Student: The target is a phospholipase C/D domain-containing protein from Anaerostipes.

Target sequence: METKDHYSLSRFMTRRMKLNLPKKLAFMMGNVFPDLNPLSYLKGANAADLDGHTYQARRNLMSRTYSSGFKDTVSGWFHAGEMMHYIADSFTRPHNKEFKFSFPQHVIYERRLHSVFHKQLCPEQIRRLTRSHAKIRRFDPWLETLHQRYLQYSSSPEDDCRYILHCALTVCSGLTEKCTIQNLQPVKKLIPD

Starting minibinder: MTDEEVYEEFKKYAKAAAKAETDGDAEDELEKAVFNTADAIRNSDSPNLFELVMSDIKRYFGL

This is the structural model for those sequences.
């Protein structure tokens, strides 16, 4: 996805999550951070990181971040944002070597995807996707199965958007559930057992 | 940029971010705040800037 689309996705998701403002900011910054070039060119970041943004390159990072590494902290939400970035790119056709995009084809495709994605960030599409998503039982099998389906059946920017939004809703719902579990533990015991 | 300059820019954008949560007209300022702060963190010469910025986010907005 273009970096602006990563931002738009993250902003849309933070409006739907019950997070305090620092955690929302951290999540949005994490979503754009992987595309930021060390040379400080925001508009060019996608080209520099193409091979590093594939499902195969980042699957272990995504797994660790969701499963064992996630904490309901400002830093934890920054890393969740980075994870969401790589999940979204895993469901973007030019970031999958199986589709054999040249660099110019990659740029053109992501421009088309930007136009489609802008239209798909709407309540009607989310309502449709929310009815069809399931809870994550095990992250690795869930994401692998979904990515294999994507490789077999995806053929358009509209398909990319459906997979990206499905993943965003499902993962953010799963992270929110983890926050609820973590926050049920006493922060400090005032009376010993 | 120096650590002090990054920190002062971050405070400026944090205020815009809070306004965007209550006022839809500030959405462009929020986007700028997110991109500029993330870019400043990536380009910082300070090895501790990431932790400093995350601690300040927590303290400044941890109401």
């Amino acid at each position: 996805m273009e970096t602006k689309d990563h931002y738009s996705l993250s902003r849309f998701m933070t409006r739907r999550m019950k997070l305090n403002l620092p955690k929302k900011l951290a999540f949005m910054m994490g979503n754009v951070f992987p595309d930021l070039n060390p040379l400080s060119y925001l508009k060019g970041a996608n080209a520099a990181d193409l091979d590093g943004h594939t499902y195969q390159a980042r699957r272990n990072l995504m797994s660790r971040t969701y499963s064992s590494g996630f904490k309901d902290t400002v830093s934890g939400w920054f890393h969740a944002g980075e994870m969401m970035h790589y999940i979204a790119d895993s469901f973007t056709r030019p970031h999958n070597k199986e589709f054999k995009f040249s660099f110019p084809q990659h740029v053109i495709y992501e421009r088309r995807l930007h136009s489609v994605f802008h239209k798909q960030l709407c309540p009607e599409q989310i309502r449709r996707l929310t009815r069809s998503h399931a809870k994550i039982r095990r992250f690795d099998p869930w994401l692998e199965t979904l990515h294999q389906r994507y490789l077999q059946y995806s053929s358009s920017p509209e398909d990319d958007c459906r997979y990206i939004l499905h993943c965003a809703l499902t993962v953010c719902s799963g992270l929110t559930e983890k926050c609820t579990i973590q926050n049920l533990q006493p922060v400090k015991k005032l009376i010993p057992d | 940029m120096t650590d002090e300059e990054v920190y002062e820019e971050f405070k400026k954008y944090a205020k815009a971010a809070a306004k965007a949560e209550t006022d839809g007209d500030a959405e462009d300022e929020l986007e700028k705040a997110v991109f500029n702060t993330a870019d400043a963190i990536r380009n910082s010469d300070s090895p501790n800037l990431f932790e400093l910025v995350m601690s300040d986010i927590k303290r400044y907005f941890g109401l």

Tutor: All structures and binding outcomes here are computed predictions, not measurements.

Student: What does D39Y/I57F/F61I do to the binder?

Tutor: Binder D39 only grazes target L36, while I57 rests on target P22 and V74, and F61 on target L21 and P22. The mutant is predicted to bind far worse than the starting design. It has no reliable bound structure, and the loss can't be assigned to any one replacement.

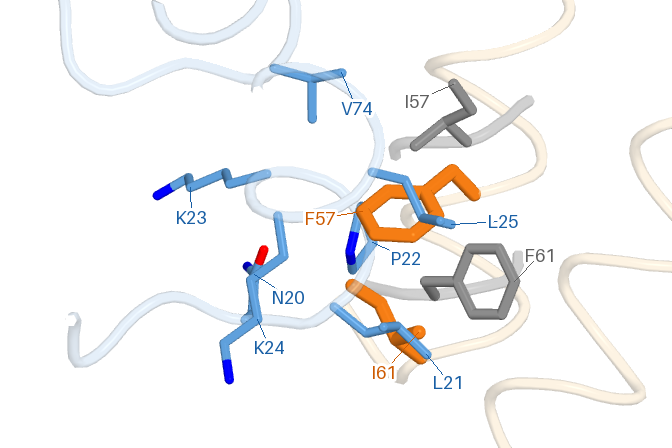
I57F/F61I overlaid on the starting pose near target L21, P22 and V74, with old side chains gray, new ones orange and target residues blue. The close-ups each come from a single predicted structure, whose polar contacts are dashed; the discussion ignores those that don't recur across predictions.

Student: What about Y13F alone?

Tutor: Binder Y13 has no consistent contact with the target. The modelled interaction gets much weaker, and the binder can't be placed with confidence. The contacts don't explain why losing a hydroxyl costs so much.

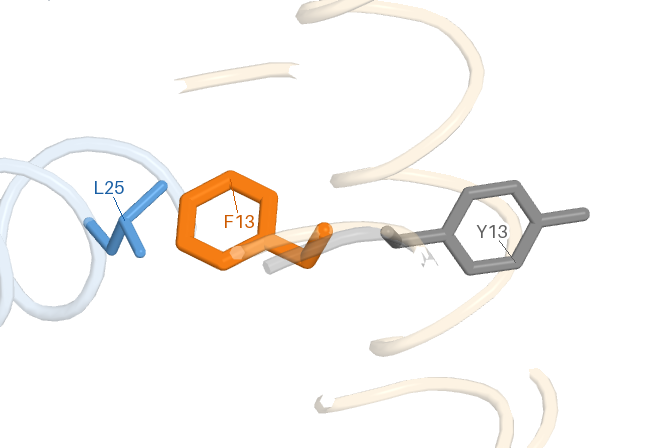
Y13F overlaid on the starting pose beside target L25.

Student: And A17G/E31Q/I57F?

Tutor: Binder A17 lies against target L25, E31 touches target Y7 and makes a backbone hydrogen bond to it, and I57 meets target P22 and V74. Predicted affinity rises sharply, so this mutant becomes the parent, the design that further replacements build on.

F57 covers target P22 and L25, Q31 stays against target Y7, and G17 only brushes target L21 and L25. Binder Y13 now reaches target L25 and M29 and hydrogen-bonds to the backbone of that leucine, though some contacts go, including E21's salt bridge to target R11. A smaller residue at 17 and a larger one at 57 may fit this hydrophobic patch more closely, but the credit belongs to the three replacements together.

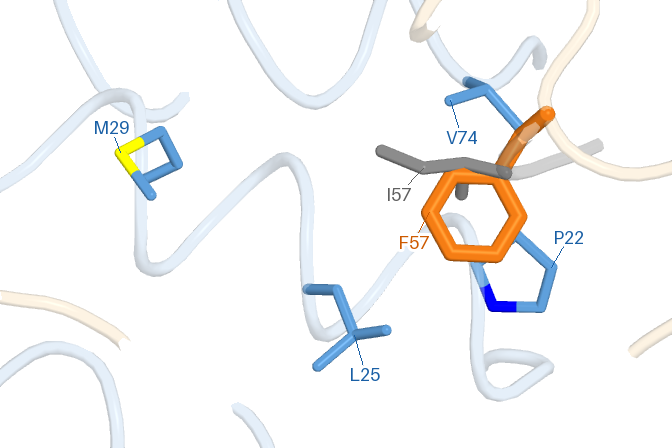
I57F with target P22, L25, M29 and V74.

Student: What does Y13F do in this parent?

Tutor: Here Y13 has that hydrogen bond and leans on target L25, M28 and M29. The replacement is predicted to stabilize the complex, and the mutant becomes the parent. F13 gives up the hydrogen bond but stays against target L25 and M29. A plain ring probably suits these nonpolar neighbors once the other replacements bring it into contact. The same replacement can thus have opposite effects in different backgrounds.

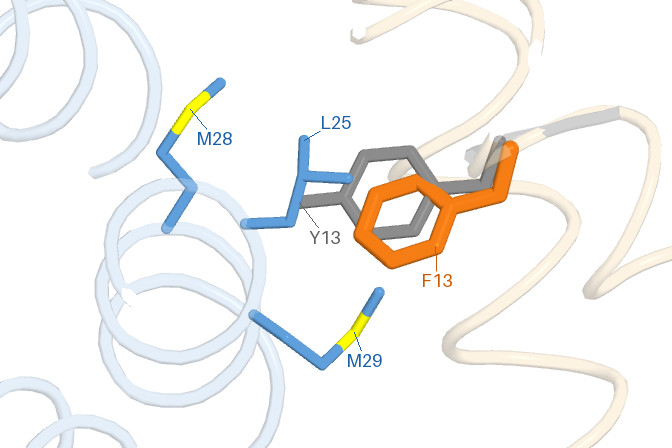
Y13F with target L25, M28 and M29.

Student: How does F57M fare?

Tutor: Binder F57 sits on target L21, P22 and L25. The mutant scores below the parent. Methionine reaches the same residues, but binder M54 loses target P22. A flexible chain may fill this space less well than a flat, rigid ring.

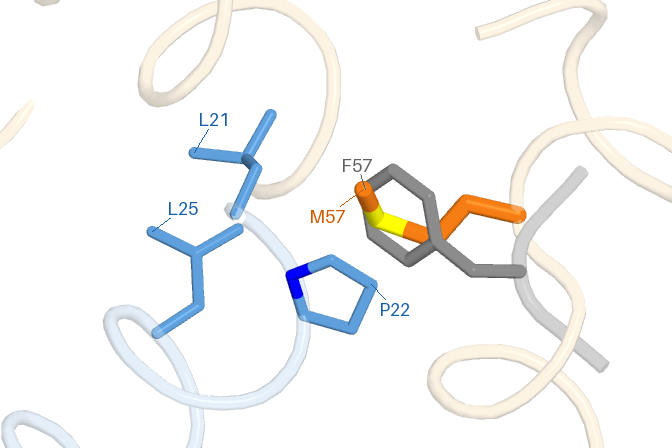
F57M with target L21, P22 and L25.

Student: What happens with A18W/F35T/R42I?

Tutor: Binder A18 skims target L21. On the second helix, F35 contacts target T3, Y7 and L36, and R42 hydrogen-bonds to the backbone of target L36. Predicted affinity falls steeply.

W18 meets target L21 and I42 meets target F33, L36 and N37, but T35 keeps only target L36. R42's hydrogen bond disappears, as does one from the backbone of binder A20 to target R11. The new packing apparently can't offset these losses, though the individual effects aren't separable.

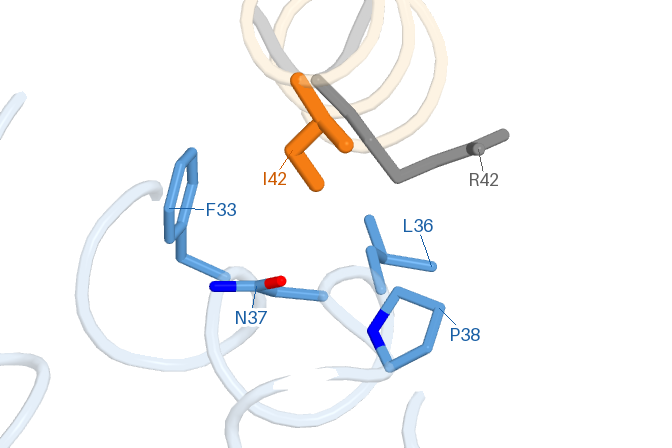
R42I with target F33, L36, N37 and P38.

Student: And G17V/E21Q/F57I?

Tutor: Binder G17 lies just within reach of target L21 and L25, E21 touches target L21 and forms a salt bridge with target K24, and F57 covers target L21, P22 and L25. The mutant scores far below the parent, with no dependable pose. Crowding at 17, the lost charge and the lost ring could each contribute.

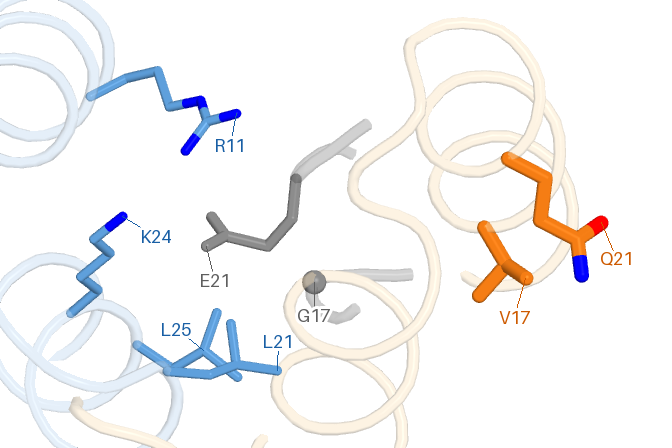
G17V/E21Q overlaid on the parent's pose near target R11, L21, K24 and L25.

Student: What about E27D/R42M/F57T?

Tutor: Binder E27 forms salt bridges with target R11 and R15, R42 bonds to the backbone of target L36, and F57 occupies its hydrophobic patch. The combination is predicted to destabilize the complex severely, leaving the binder's placement uncertain. Aspartate may be too short for the arginines, methionine can't donate arginine's hydrogen bond, and threonine offers little nonpolar surface, but which matters most is unknown.

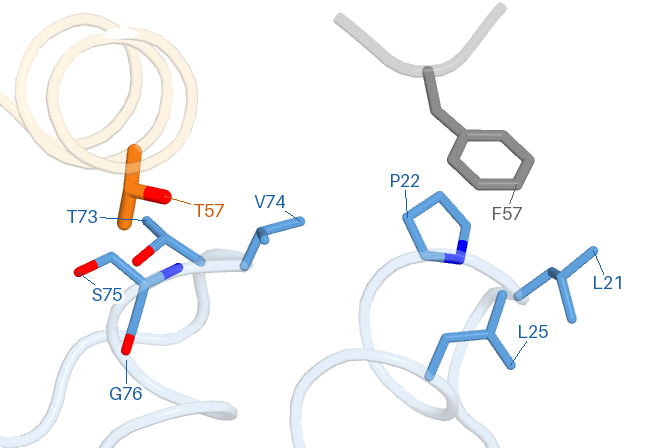
F57T overlaid on the parent's pose near target L21, P22, L25 and V74.

Student: What does A20G do?

Tutor: Binder A20, in the first helix, hydrogen-bonds through its backbone to target R11. The modelled interaction gets much weaker. G20 keeps that bond, so the contacts offer no explanation. Glycine's flexibility may make the helix less stable here.

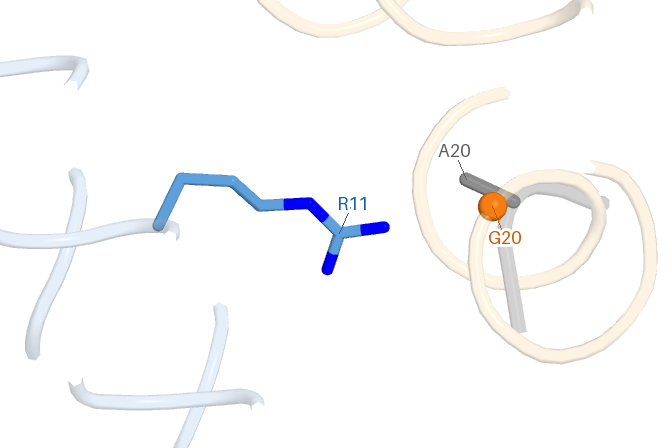
A20G with target R11.

Student: How about F35H?

Tutor: Binder F35 lies across target T3, Y7 and L36. This mutant is predicted to bind far worse. H35 only grazes target T3 and L36 and loses target Y7. Histidine is aromatic too, but probably too small and polar for this surface.

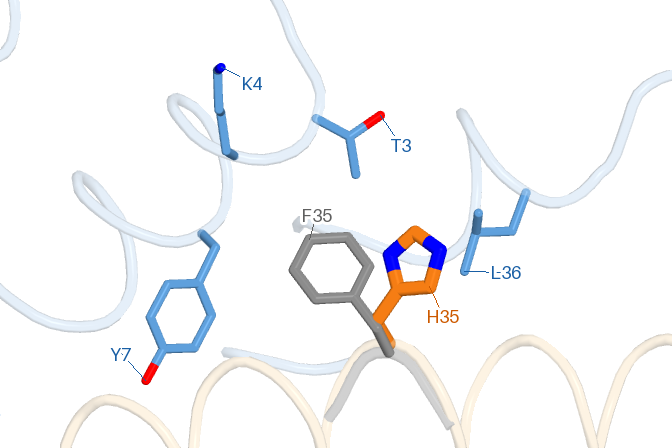
F35H with target T3, K4, Y7 and L36.

Student: And F57I by itself?

Tutor: That restores the starting residue where the ring contacts target L21, P22 and L25. Predicted affinity falls a long way. I57 keeps only target P22, suggesting that a shorter, branched chain can't span the patch. This isolates F57 as important to the parent, without showing what A17G or E31Q contributes.

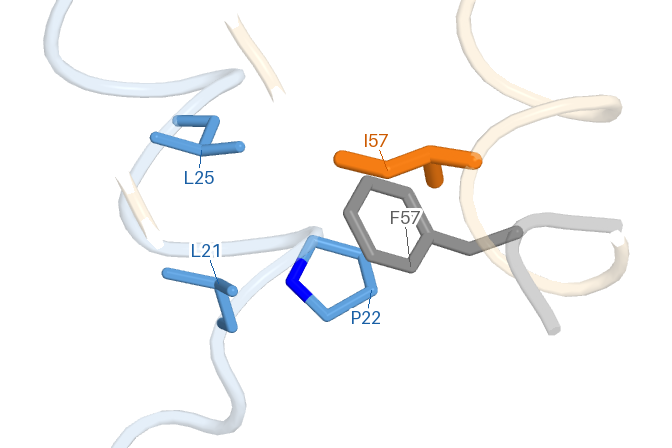
F57I with target L21, P22 and L25.

Student: What does F57E give?

Tutor: It puts a charge in place of the ring on those same nonpolar residues. The mutant scores far below the parent. E57 leaves the patch and touches target V74 instead, plausibly because burying a carboxylate without a partner is costly.

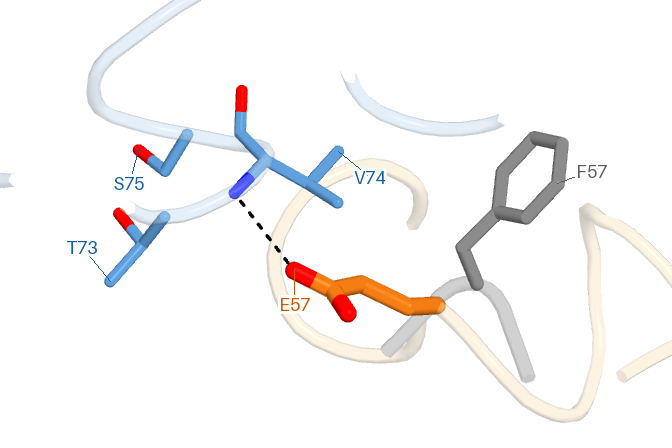
F57E, with the parent overlaid on the mutant's pose, near target T73, V74 and S75.

Student: And F35D?

Tutor: The ring being replaced rests on target T3, Y7 and L36. Aspartate is predicted to destabilize the complex greatly, and no trustworthy pose emerges. As with histidine, the likely problem is the loss of a broad nonpolar face, now with a charge added.

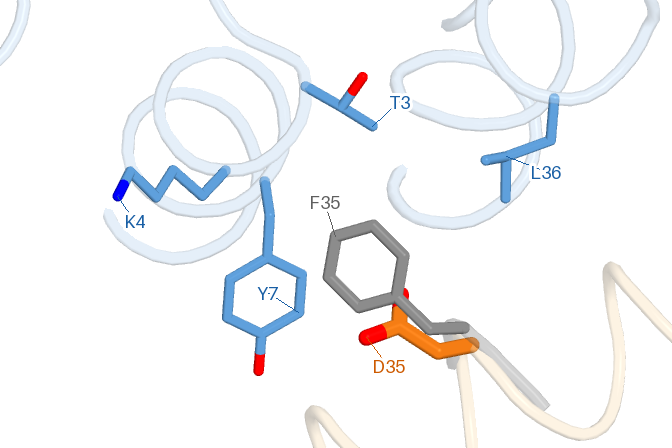
F35D overlaid on the parent's pose near target T3, K4, Y7 and L36.

Student: How does A14L/R42A/F57W turn out?

Tutor: Binder A14 brushes target L21 and L25, R42 bonds to the backbone of target L36, and F57 spans target L21, P22 and L25. The modelled interaction becomes far weaker. L14 still hardly reaches the target, A42 loses the hydrogen bond, and W57 retains only target P22. Tryptophan may be too bulky to sit as phenylalanine does, although the other replacements cloud that inference.

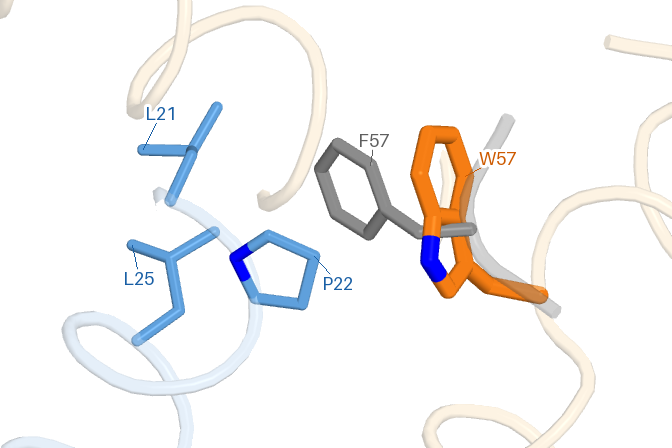
F57W with target L21, P22 and L25.

Student: What about G17L?

Tutor: Binder G17 makes only glancing contact with target L21 and L25. Predicted affinity falls sharply. L17 presses against target L21, K24, L25 and M28, and binder E21 regains its salt bridge to target R11. However, A20 loses its hydrogen bond to that arginine, and F35 loses target L36. The leucine may act as a wedge, making contacts of its own while shifting the rest of the binder.

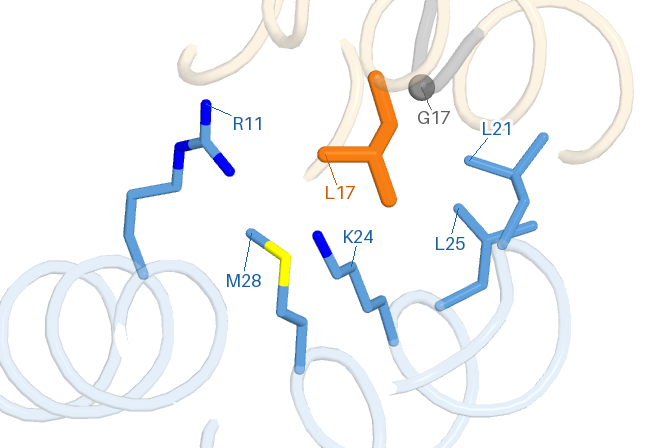
G17L with target R11, L21, K24, L25 and M28.

Student: And E51T?

Tutor: Binder E51, in the third helix, touches target S75. The mutant scores about level with the parent, which is retained. T51 still touches that serine, so the charge seems unnecessary. Binder F35 loses its contact with target Y7 at no evident cost.

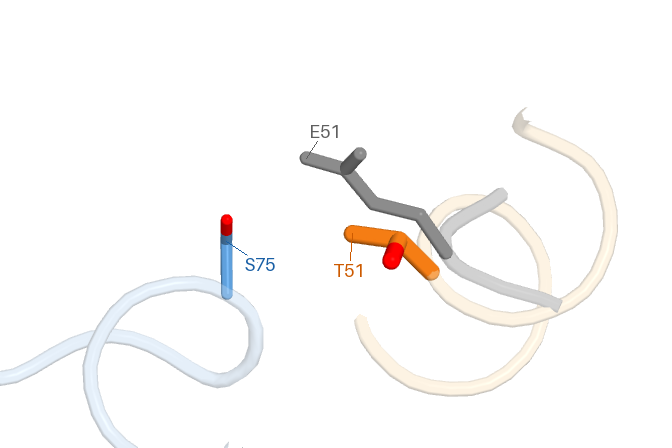
E51T with target S75.

Student: Which design comes out best overall?

Tutor: The one carrying Y13F/A17G/E31Q/I57F. It is predicted to bind far better than the starting design, and its interface is modelled with confidence.

Final sequence: MTDEEVYEEFKKFAKAGAKAETDGDAEDELQKAVFNTADAIRNSDSPNLFELVMSDFKRYFGL

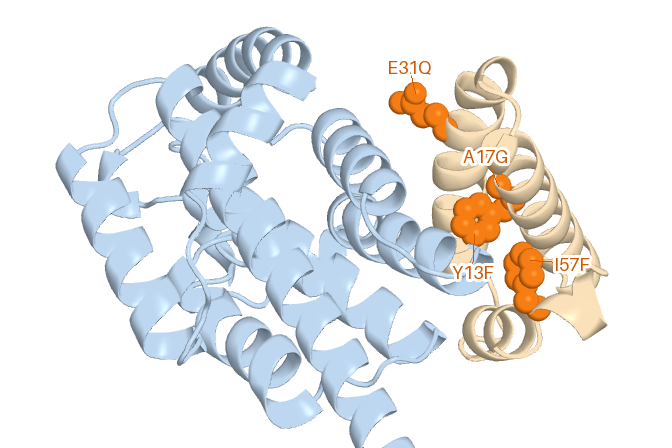
The final complex, with the target pale blue, the binder pale orange and side chains that differ from the start as orange spheres.

Student: So what does this target want from a binder?

Tutor: The predictions favor closely fitted hydrophobic side chains. Phenylalanine is the best residue tried at binder position 57, against target L21, P22 and L25, and at 35, against target T3, Y7 and L36. It is also preferred at 13, against target L25 and M29, but only in the background with A17G/E31Q/I57F. Position 17 does best small, position 20 prefers alanine to glycine, and position 51 accepts glutamate or threonine.

Polar contacts surround this core: binder E27 pairs with target R11 and R15, E21 with target K24, and R42 with the backbone of target L36. Keeping them looks prudent, though they are replaced only in combinations. Binder L30, V34, I41, F50 and M54 add nonpolar packing that no mutant tests.

The predictions disfavor polar or charged residues at 35, charged or aliphatic residues at 57, and bulk at 17, even when it adds contacts.